Biochemist: A tryptophan beside a tyrosine, near the end of a helix, is the landmark of this site on a SigE family RNA polymerase sigma factor from an Actinomycetota bacterium.

The target sequence is MSSPPSDPTGPVLVAVEDAPEPFEEFFAREIRSVTGLAYSLTGSMSDAEELAQVAFTDAFRDWDRIGRLERPGAWVRRAVANRAVSRRRRLGTEARAVVRLAARPKGSSGDQPEITSASNQLFALIRNLPARQAQVVALHYWEQCSVAEIAEILGISAGTVKTCLHRGRATLAERLRADTEPHHTSASGAQP

The starting minibinder, with 63 residues in three helices, is MKSKEIKKLMKEARKRFIDELEKLGSSSIFGSKEARKAFFKILIEYMEDIAEVILMEAKEDEE

Folding the sequences together gives this model.
């Protein structure tokens, strides 16, 4: 209740007499996917855990209302997507470099170079997209949300979602190709 | 040209991702350092699949 201004245009509150599902069941079902979404947007496991925890804590505090929404999962995903963008903007020019270093840190350096290089690049590339494009791409690829679902989650038009997805995909592909020019090596695994 | 095949690959990658997440245990990705490391490895493996999907979809968009 203490921070309702983050959802002025969210789903319409419907007064229903049915009790919402128990929060624990909702949490267990959604937590892993939502944390994955948060990681795709922040590039830091500690940041992702924090964003997810905050979103679910807010949902728990107001579960009587949020649990009765048509799509409580969309509410939580919106909260994560918005908080990730706000955190990213506040940390903007500096923190993206720091988050990339944390995403491909020492722990992965030198042990599994193949696994480390490709996957760390994609996370970093997503975070370098314009904020709306990053949100759309993350929801599409991590959550496999449809255009309509993304539009509802983010509160934007389906046309904007399609444009963001198309542009974001093109940018990601361009950067991925620049980092993987030689595709003919036996270890490449690329299957064009 | 192969949009249906690409969607199938993405769906299969997502299924593997979810199956691996279920193996972590029912509720506690924040319960230990080992659980978080295992979760991160699962995310990384999924990212590799998604990178390939993105490249394939982008090629389709250009054609």
């Amino acid at each position: 209740m203490s921070s309702p201004p983050s959802d002025p245009t969210g789903p319409v509150l419907v007064a229903v007499e049915d009790a919402p599902e128990p929060f624990e069941e909702f949490f267990a079902r959604e937590i892993r996917s939502v944390t994955g979404l948060a990681y795709s947007l922040t590039g830091s496991m500690s940041d992702a855990e924090e964003l997810a925890q905050v979103a679910f804590t807010d949902a728990f505090r107001d579960w009587d209302r949020i649990g009765r929404l048509e799509r409580p999962g969309a509410w939580v995903r919106r909260a994560v997507a918005n908080r990730a963008v706000s955190r990213r903007r506040r940390l903007g020019t500096e923190a993206r470099a720091v988050v990339r270093l944390a995403a491909r840190p020492k722990g992965s350096s030198g042990d599994q170079p193949e696994i480390t290089s490709a996957s760390n690049q994609l996370f970093a590339l997503i975070r370098n997209l314009p904020a709306r494009q990053a949100q759309v791409v993350a929801l599409h690829y991590w959550e496999q949300c449809s255009v309509a679902e993304i539009a509802e989650i983010l509160g934007i038009s389906a046309g904007t979602v399609k444009t963001c997805l198309h542009r974001g995909r093109a940018t990601l592909a361009e950067r991925l190709r620049a980092d993987t020019e030689p595709h003919h090596t036996s270890a490449s695994g690329a299957q064009p | 040209m192969k949009s249906k095949e690409i969607k199938k690959l993405m769906k299969e990658a997502r299924k593997r991702f979810i199956d691996e997440l279920e193996k972590l245990g029912s509720s506690s990705i924040f319960g230990s350092k080992e659980a978080r490391k295992a979760f991160f490895k699962i995310l990384i493996e999924y990212m590799e699949d998604i990178a390939e999907v993105i490249l394939m979809e982008a090629k389709e968009d250009e054609e």

How does it sit on the target?

Structural biologist: Every structure and change in binding here comes from computation, not experiment. The binder's first helix reaches that aromatic pair, target Y141 and W142, and its second lies by target I31 and R32. Its third runs from target M45 and Y39, past F123 and the aromatic pair, to R169 and R177. Each step mutates the template, meaning the best design so far, and is compared with it.

Biochemist: What does A58→E do, late in the third helix?

Structural biologist: It is predicted to be strongly deleterious, so the template stays. Binder A58 only grazes target R169, A173 and R177, and the variant has no reliable bound structure. Glutamate looks attractive near arginines, but there may be room for only a small side chain facing target A173.

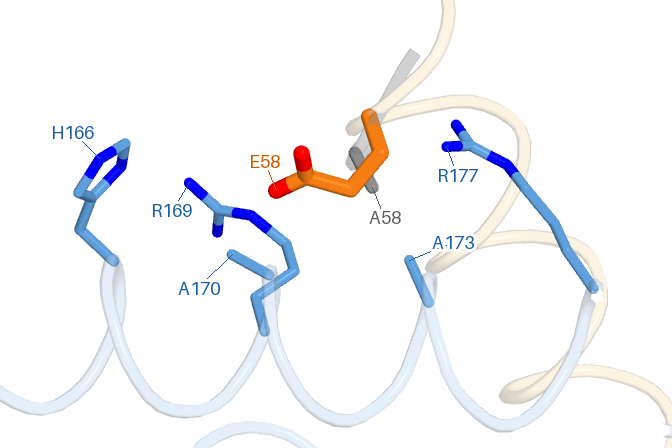
Binder A58→E near target R169, A173 and R177, with the old side chain gray, the new one orange and target residues blue. Here and below, any dashes link polar atoms that lie close in one sampled model; the text follows the consensus of the predictions, so the two can differ.

Biochemist: And next door, K59→H?

Structural biologist: That is predicted to be neutral and is not kept. Lysine and histidine both just brush target R177, suggesting a peripheral position. Elsewhere, binder Y46 gains a hydrogen bond to the target W142 backbone, while binder R14 comes near the like charge of target R77.

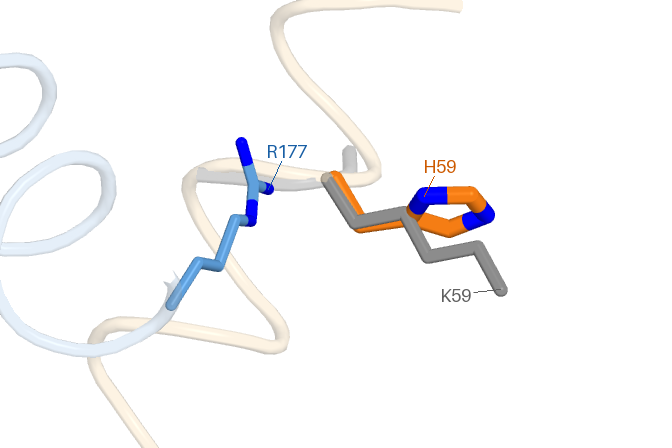
Binder K59→H beside target R177.

Biochemist: What about F40→M with L43→S, earlier in that helix?

Structural biologist: The pair is predicted to be beneficial and enters the template. Binder F40 lay against target Y39 and M45; methionine keeps M45. Serine at 43 touches target Y39, as leucine did. Binder F39 now reaches target G36, and binder M47 reaches target S40. Less bulk may let the helix settle closer, though neither mutation can be credited alone.

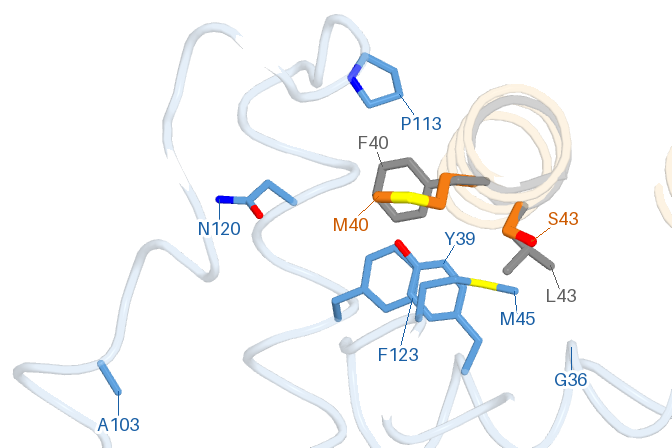
Binder F40→M and L43→S near target G36, Y39 and M45.

Biochemist: The next step combines I50→L, I54→L and E57→M, all on the third helix.

Structural biologist: Together they are predicted to be highly deleterious, and are dropped. In the template, binder I50 and I54 rest on target L122 and Y141, with I54 also meeting L172 and A173. Binder E57 hydrogen-bonds to target Y141 and forms a salt bridge with R169. The variant finds no convincing placement. Methionine cannot replace those polar interactions, and leucine branches differently from isoleucine, so either kind of change could be responsible.

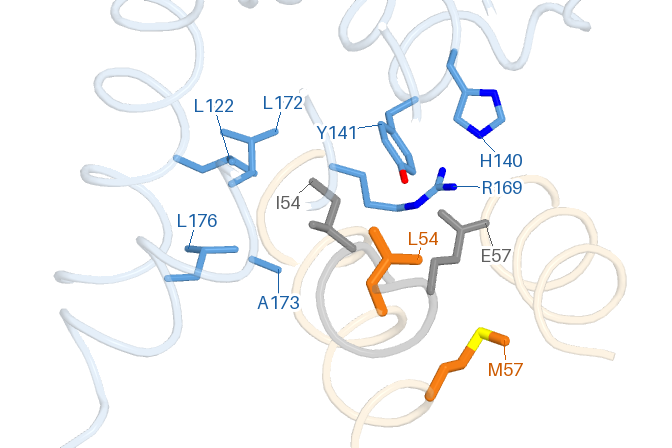
Binder I54→L and E57→M, laid onto the earlier design's pose, near target L122, Y141, R169 and L172.

Biochemist: How does M47→A fare, in the middle of that helix?

Structural biologist: It is predicted to be beneficial, and we carry it forward. Methionine touched target S40, L122, F123 and W142. Alanine retains F123 and W142, and binder I44 gains target S119. The long side chain may have been crowding the interface, whereas alanine is compact and favors a helix.

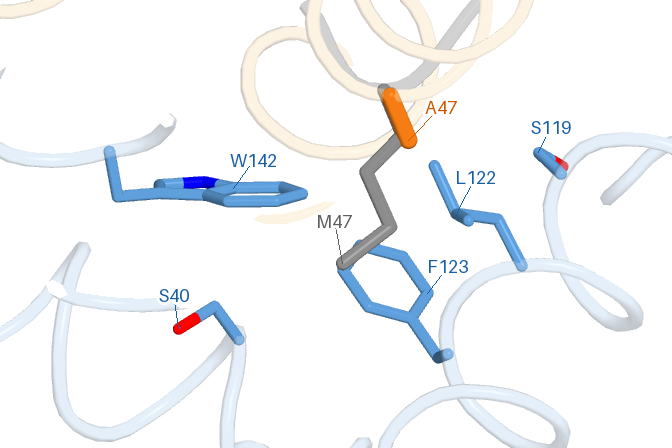
Binder M47→A among target S40, L122, F123 and W142.

Biochemist: And its neighbor, Y46→D?

Structural biologist: This one is predicted to be severely deleterious and is discarded. Binder Y46 hydrogen-bonds to the target Y141 backbone and leans on W142. With aspartate, no dependable complex emerges. A short, charged side chain probably cannot cover the tryptophan or donate a hydrogen bond to a backbone carbonyl.

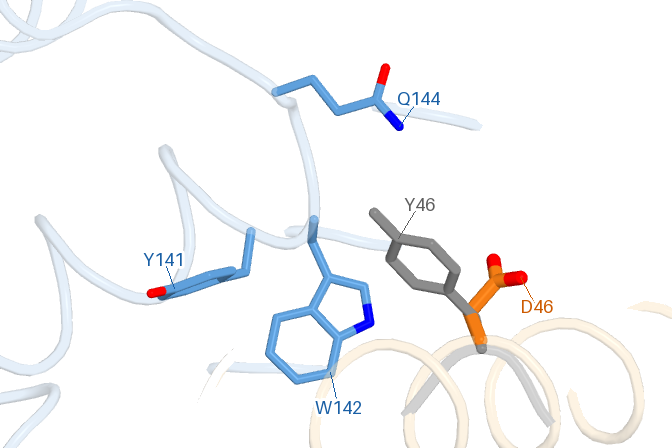
Binder Y46→D by target Y141, W142 and Q144.

Biochemist: What of E22→Y in the first helix, with Y46→V and I54→F in the third?

Structural biologist: The combination is predicted to be strongly deleterious, leaving the template as it is. Binder E22 hardly meets target R32, but Y46 has its backbone bond, and I54 nestles against target Y141, L172 and A173. The variant's position is too uncertain to read contacts from. Valine cannot make that bond and phenylalanine may be too large, but the causes cannot be separated.

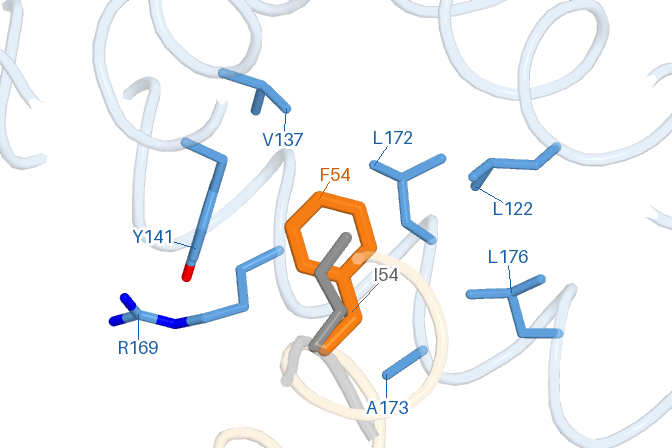
Binder I54→F among target Y141, L172 and A173.

Biochemist: Then take M10→R and R14→H in the first helix, with I44→W in the third.

Structural biologist: This set is predicted to be beneficial and becomes the template. Binder R10 keeps methionine's contact with target Y141, gives up H140, and hydrogen-bonds to Q144. Binder H14 preserves arginine's bond to the target W142 backbone but loses the salt bridge with E143. Where isoleucine touched only target S119, binder W44 also covers Y39, N120 and F123 and hydrogen-bonds to Y39. Binder A47 loses target W142. The tryptophan's broad ring is conspicuous, but this step cannot assign the gain.

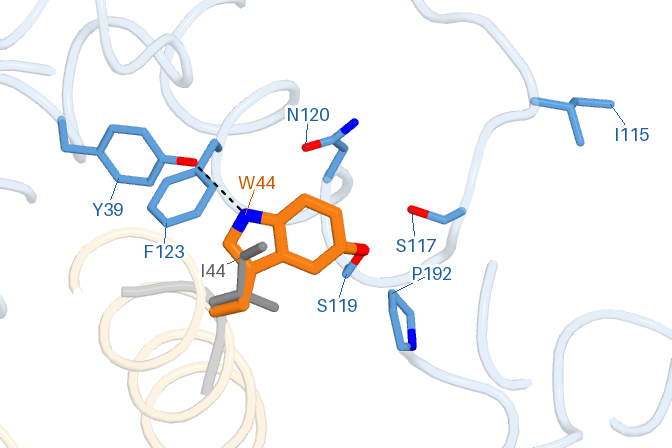
Binder I44→W near target Y39, S119, N120 and F123.

Biochemist: What happens with W44→A and I50→V, both in the third helix?

Structural biologist: They are predicted to be neutral and are not adopted. Alanine gives up the tryptophan's contacts and merely skims target I115 and S119. Valine, branched like isoleucine, still meets target L122, Y141 and W142. The contacts do not explain why losing the large ring costs so little.

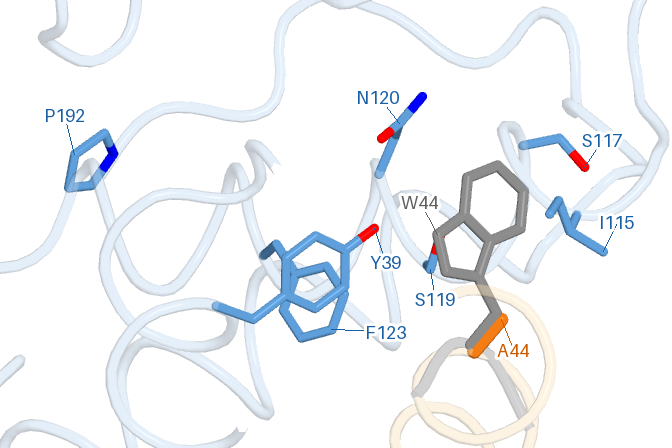
Binder W44→A near target Y39, I115, S119 and F123.

Biochemist: And Y46→H with V53→I, along the same helix?

Structural biologist: These are predicted to be neutral, so the template stands. Histidine keeps tyrosine's bond to the target Y141 backbone and its contact with W142, plausibly because it too is a ring that can donate a hydrogen bond. Position 53 only grazes target Y141 with either side chain.

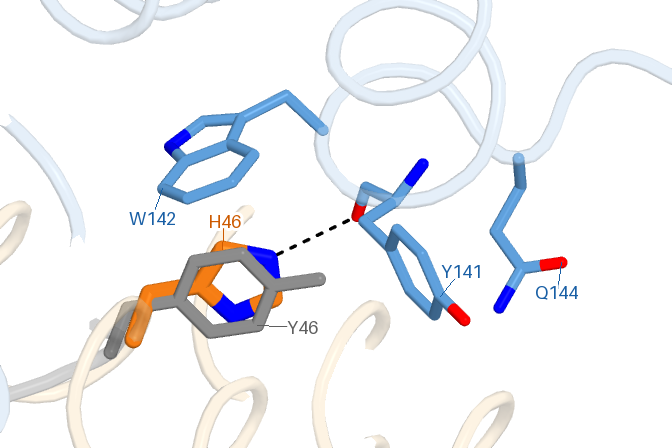
Binder Y46→H by target Y141, W142 and Q144.

Biochemist: What does W44→A do by itself?

Structural biologist: Alone, it is also predicted to be neutral, and the template keeps tryptophan. The bond to target Y39 and the broad packing give way to a faint touch on S119, and binder F30 loses target Q53. So the ring appears dispensable, hinting that the earlier gain came from binder R10 or H14, or from removing isoleucine.

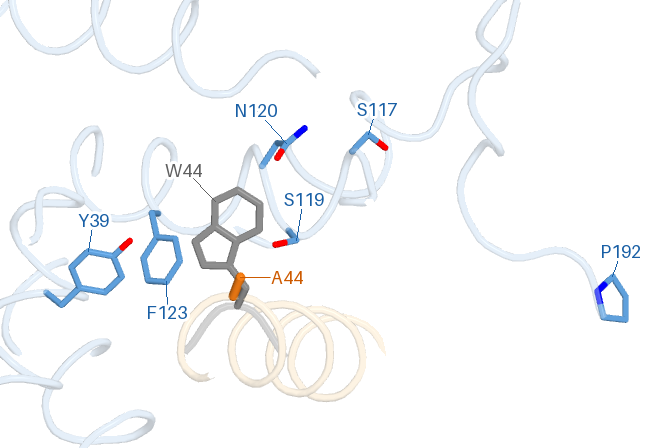
Binder W44→A near target Y39, S119, N120 and F123.

Biochemist: How about I18→K in the first helix and A51→I in the third?

Structural biologist: The step is predicted to be neutral and is set aside. Binder I18 had no stable partner, and lysine just reaches target S33. Isoleucine at 51 adds target A118 and L122 to alanine's contact with L176, and binder E22 pairs with target R32. However, binder I50 loses target L122, binder L55 loses L176, and binder F30 loses Q53. Packing seems to be redistributed with little net benefit.

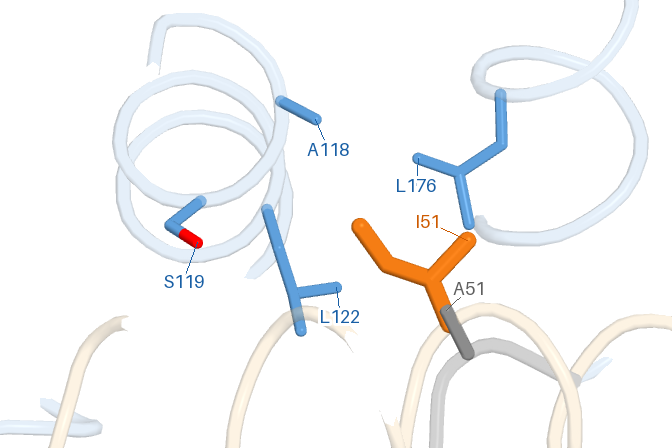
Binder A51→I among target A118, L122 and L176.

Biochemist: And Y46→H without a partner?

Structural biologist: It is predicted to be neutral, and tyrosine stays. The backbone bond to target Y141 and the packing on W142 both survive, with small shifts elsewhere. Set against aspartate, this suggests that the position needs a donor ring, which either tyrosine or histidine can supply.

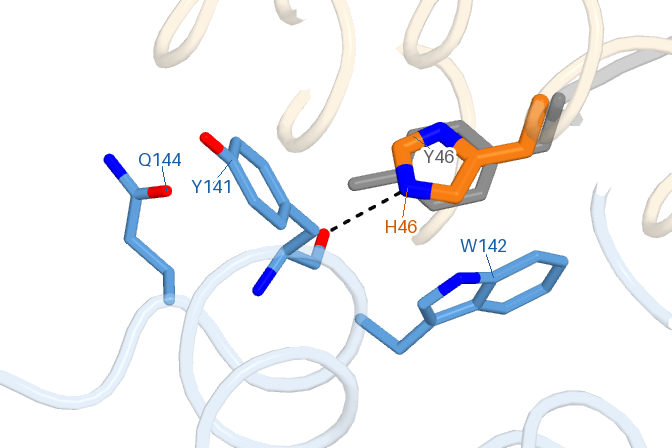
Binder Y46→H beside target Y141 and W142.

Biochemist: What about F17→Y in the first helix?

Structural biologist: That mutation is predicted to be neutral and is not retained. Both rings rest on target W142, and the added hydroxyl finds no evident partner.

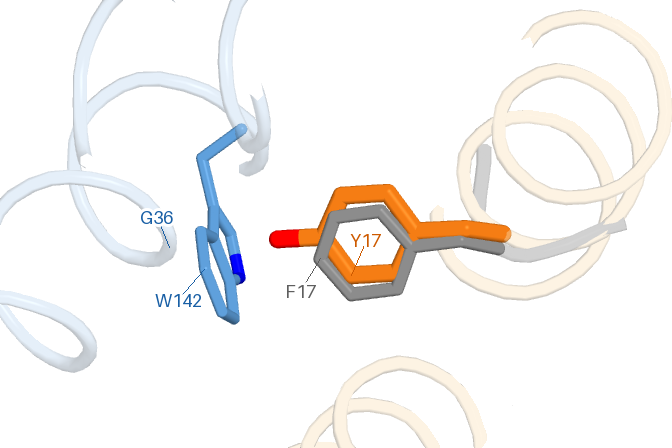
Binder F17→Y near target G36 and W142.

Biochemist: And the adjacent I18→K alone?

Structural biologist: It too is predicted to be neutral, so isoleucine remains. Lysine again brushes target S33, where isoleucine had no steady contact. Binder E22 gains its salt bridge with target R32 and binder I50 loses target L122, so those shifts can occur without A51→I.

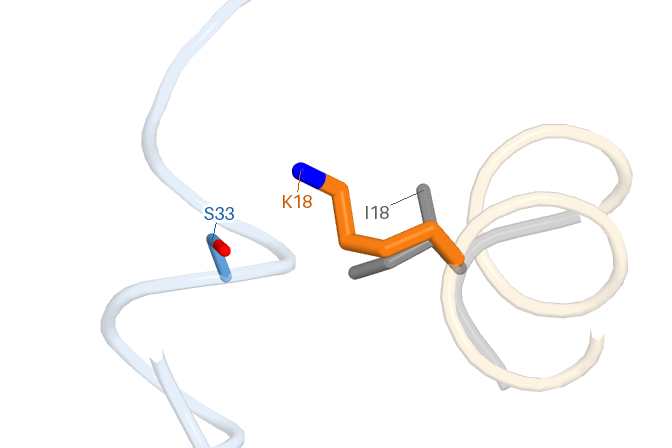
Binder I18→K beside target S33.

Biochemist: What comes of K4→E, near the N-terminus, with I50→V?

Structural biologist: The two are predicted to be neutral, and the template is unchanged. Neither residue at position 4 engages the target steadily. Valine again keeps isoleucine's contacts with target L122, Y141 and W142, so the extra carbon seems unnecessary.

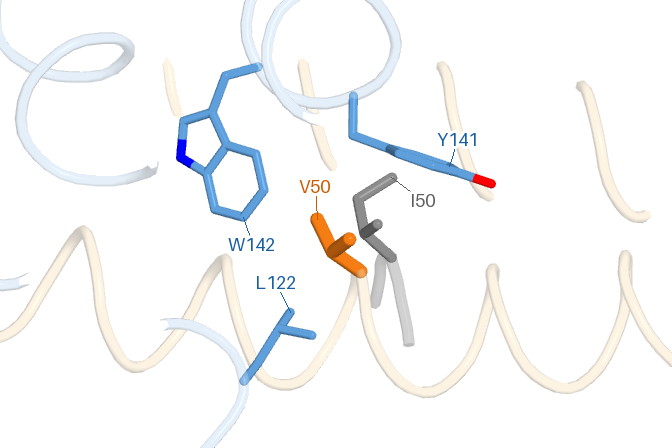
Binder I50→V against target L122, Y141 and W142.

Biochemist: Which design is best overall?

Structural biologist: The template carrying M10→R, R14→H, F40→M, L43→S, I44→W and M47→A. It is predicted to bind far better than the start, with a confidently modelled interface.

Its sequence is MKSKEIKKLRKEAHKRFIDELEKLGSSSIFGSKEARKAFMKISWEYAEDIAEVILMEAKEDEE

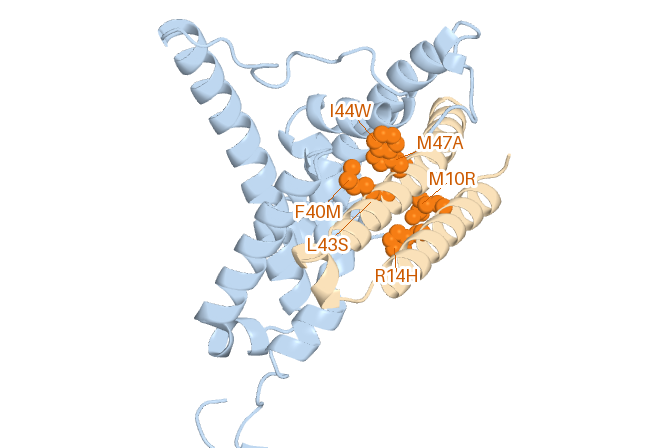
The final complex, with the target pale blue, the binder pale orange and side chains that differ from the start as orange spheres.

Biochemist: So what does this target want from a binder?

Structural biologist: The predictions favor a third helix fitted closely around target Y141 and W142. That means a hydrogen-bonding ring at binder 46, tyrosine or histidine, a small residue at 47, and isoleucine or valine at 50. Binder I54 against target L172 and A173, and E57 paired with target Y141 and R169, look worth preserving, although they changed only in combinations.

Binder M40 and S43 are favored together near target Y39 and M45. So are R10 and H14, bonding to target Q144 and the W142 backbone, as part of a set with W44, whose ring is optional. In the model, binder R36, D61 and E62 also form salt bridges with target E49, R169 and R177 respectively, though their importance is untested.

The predictions argue against aspartate at binder 46, glutamate at 58, and changing 50, 54 and 57 together to leucine, leucine and methionine. Extra contacts alone bring no reliable predicted gain, and a close fit appears to matter more than bulk.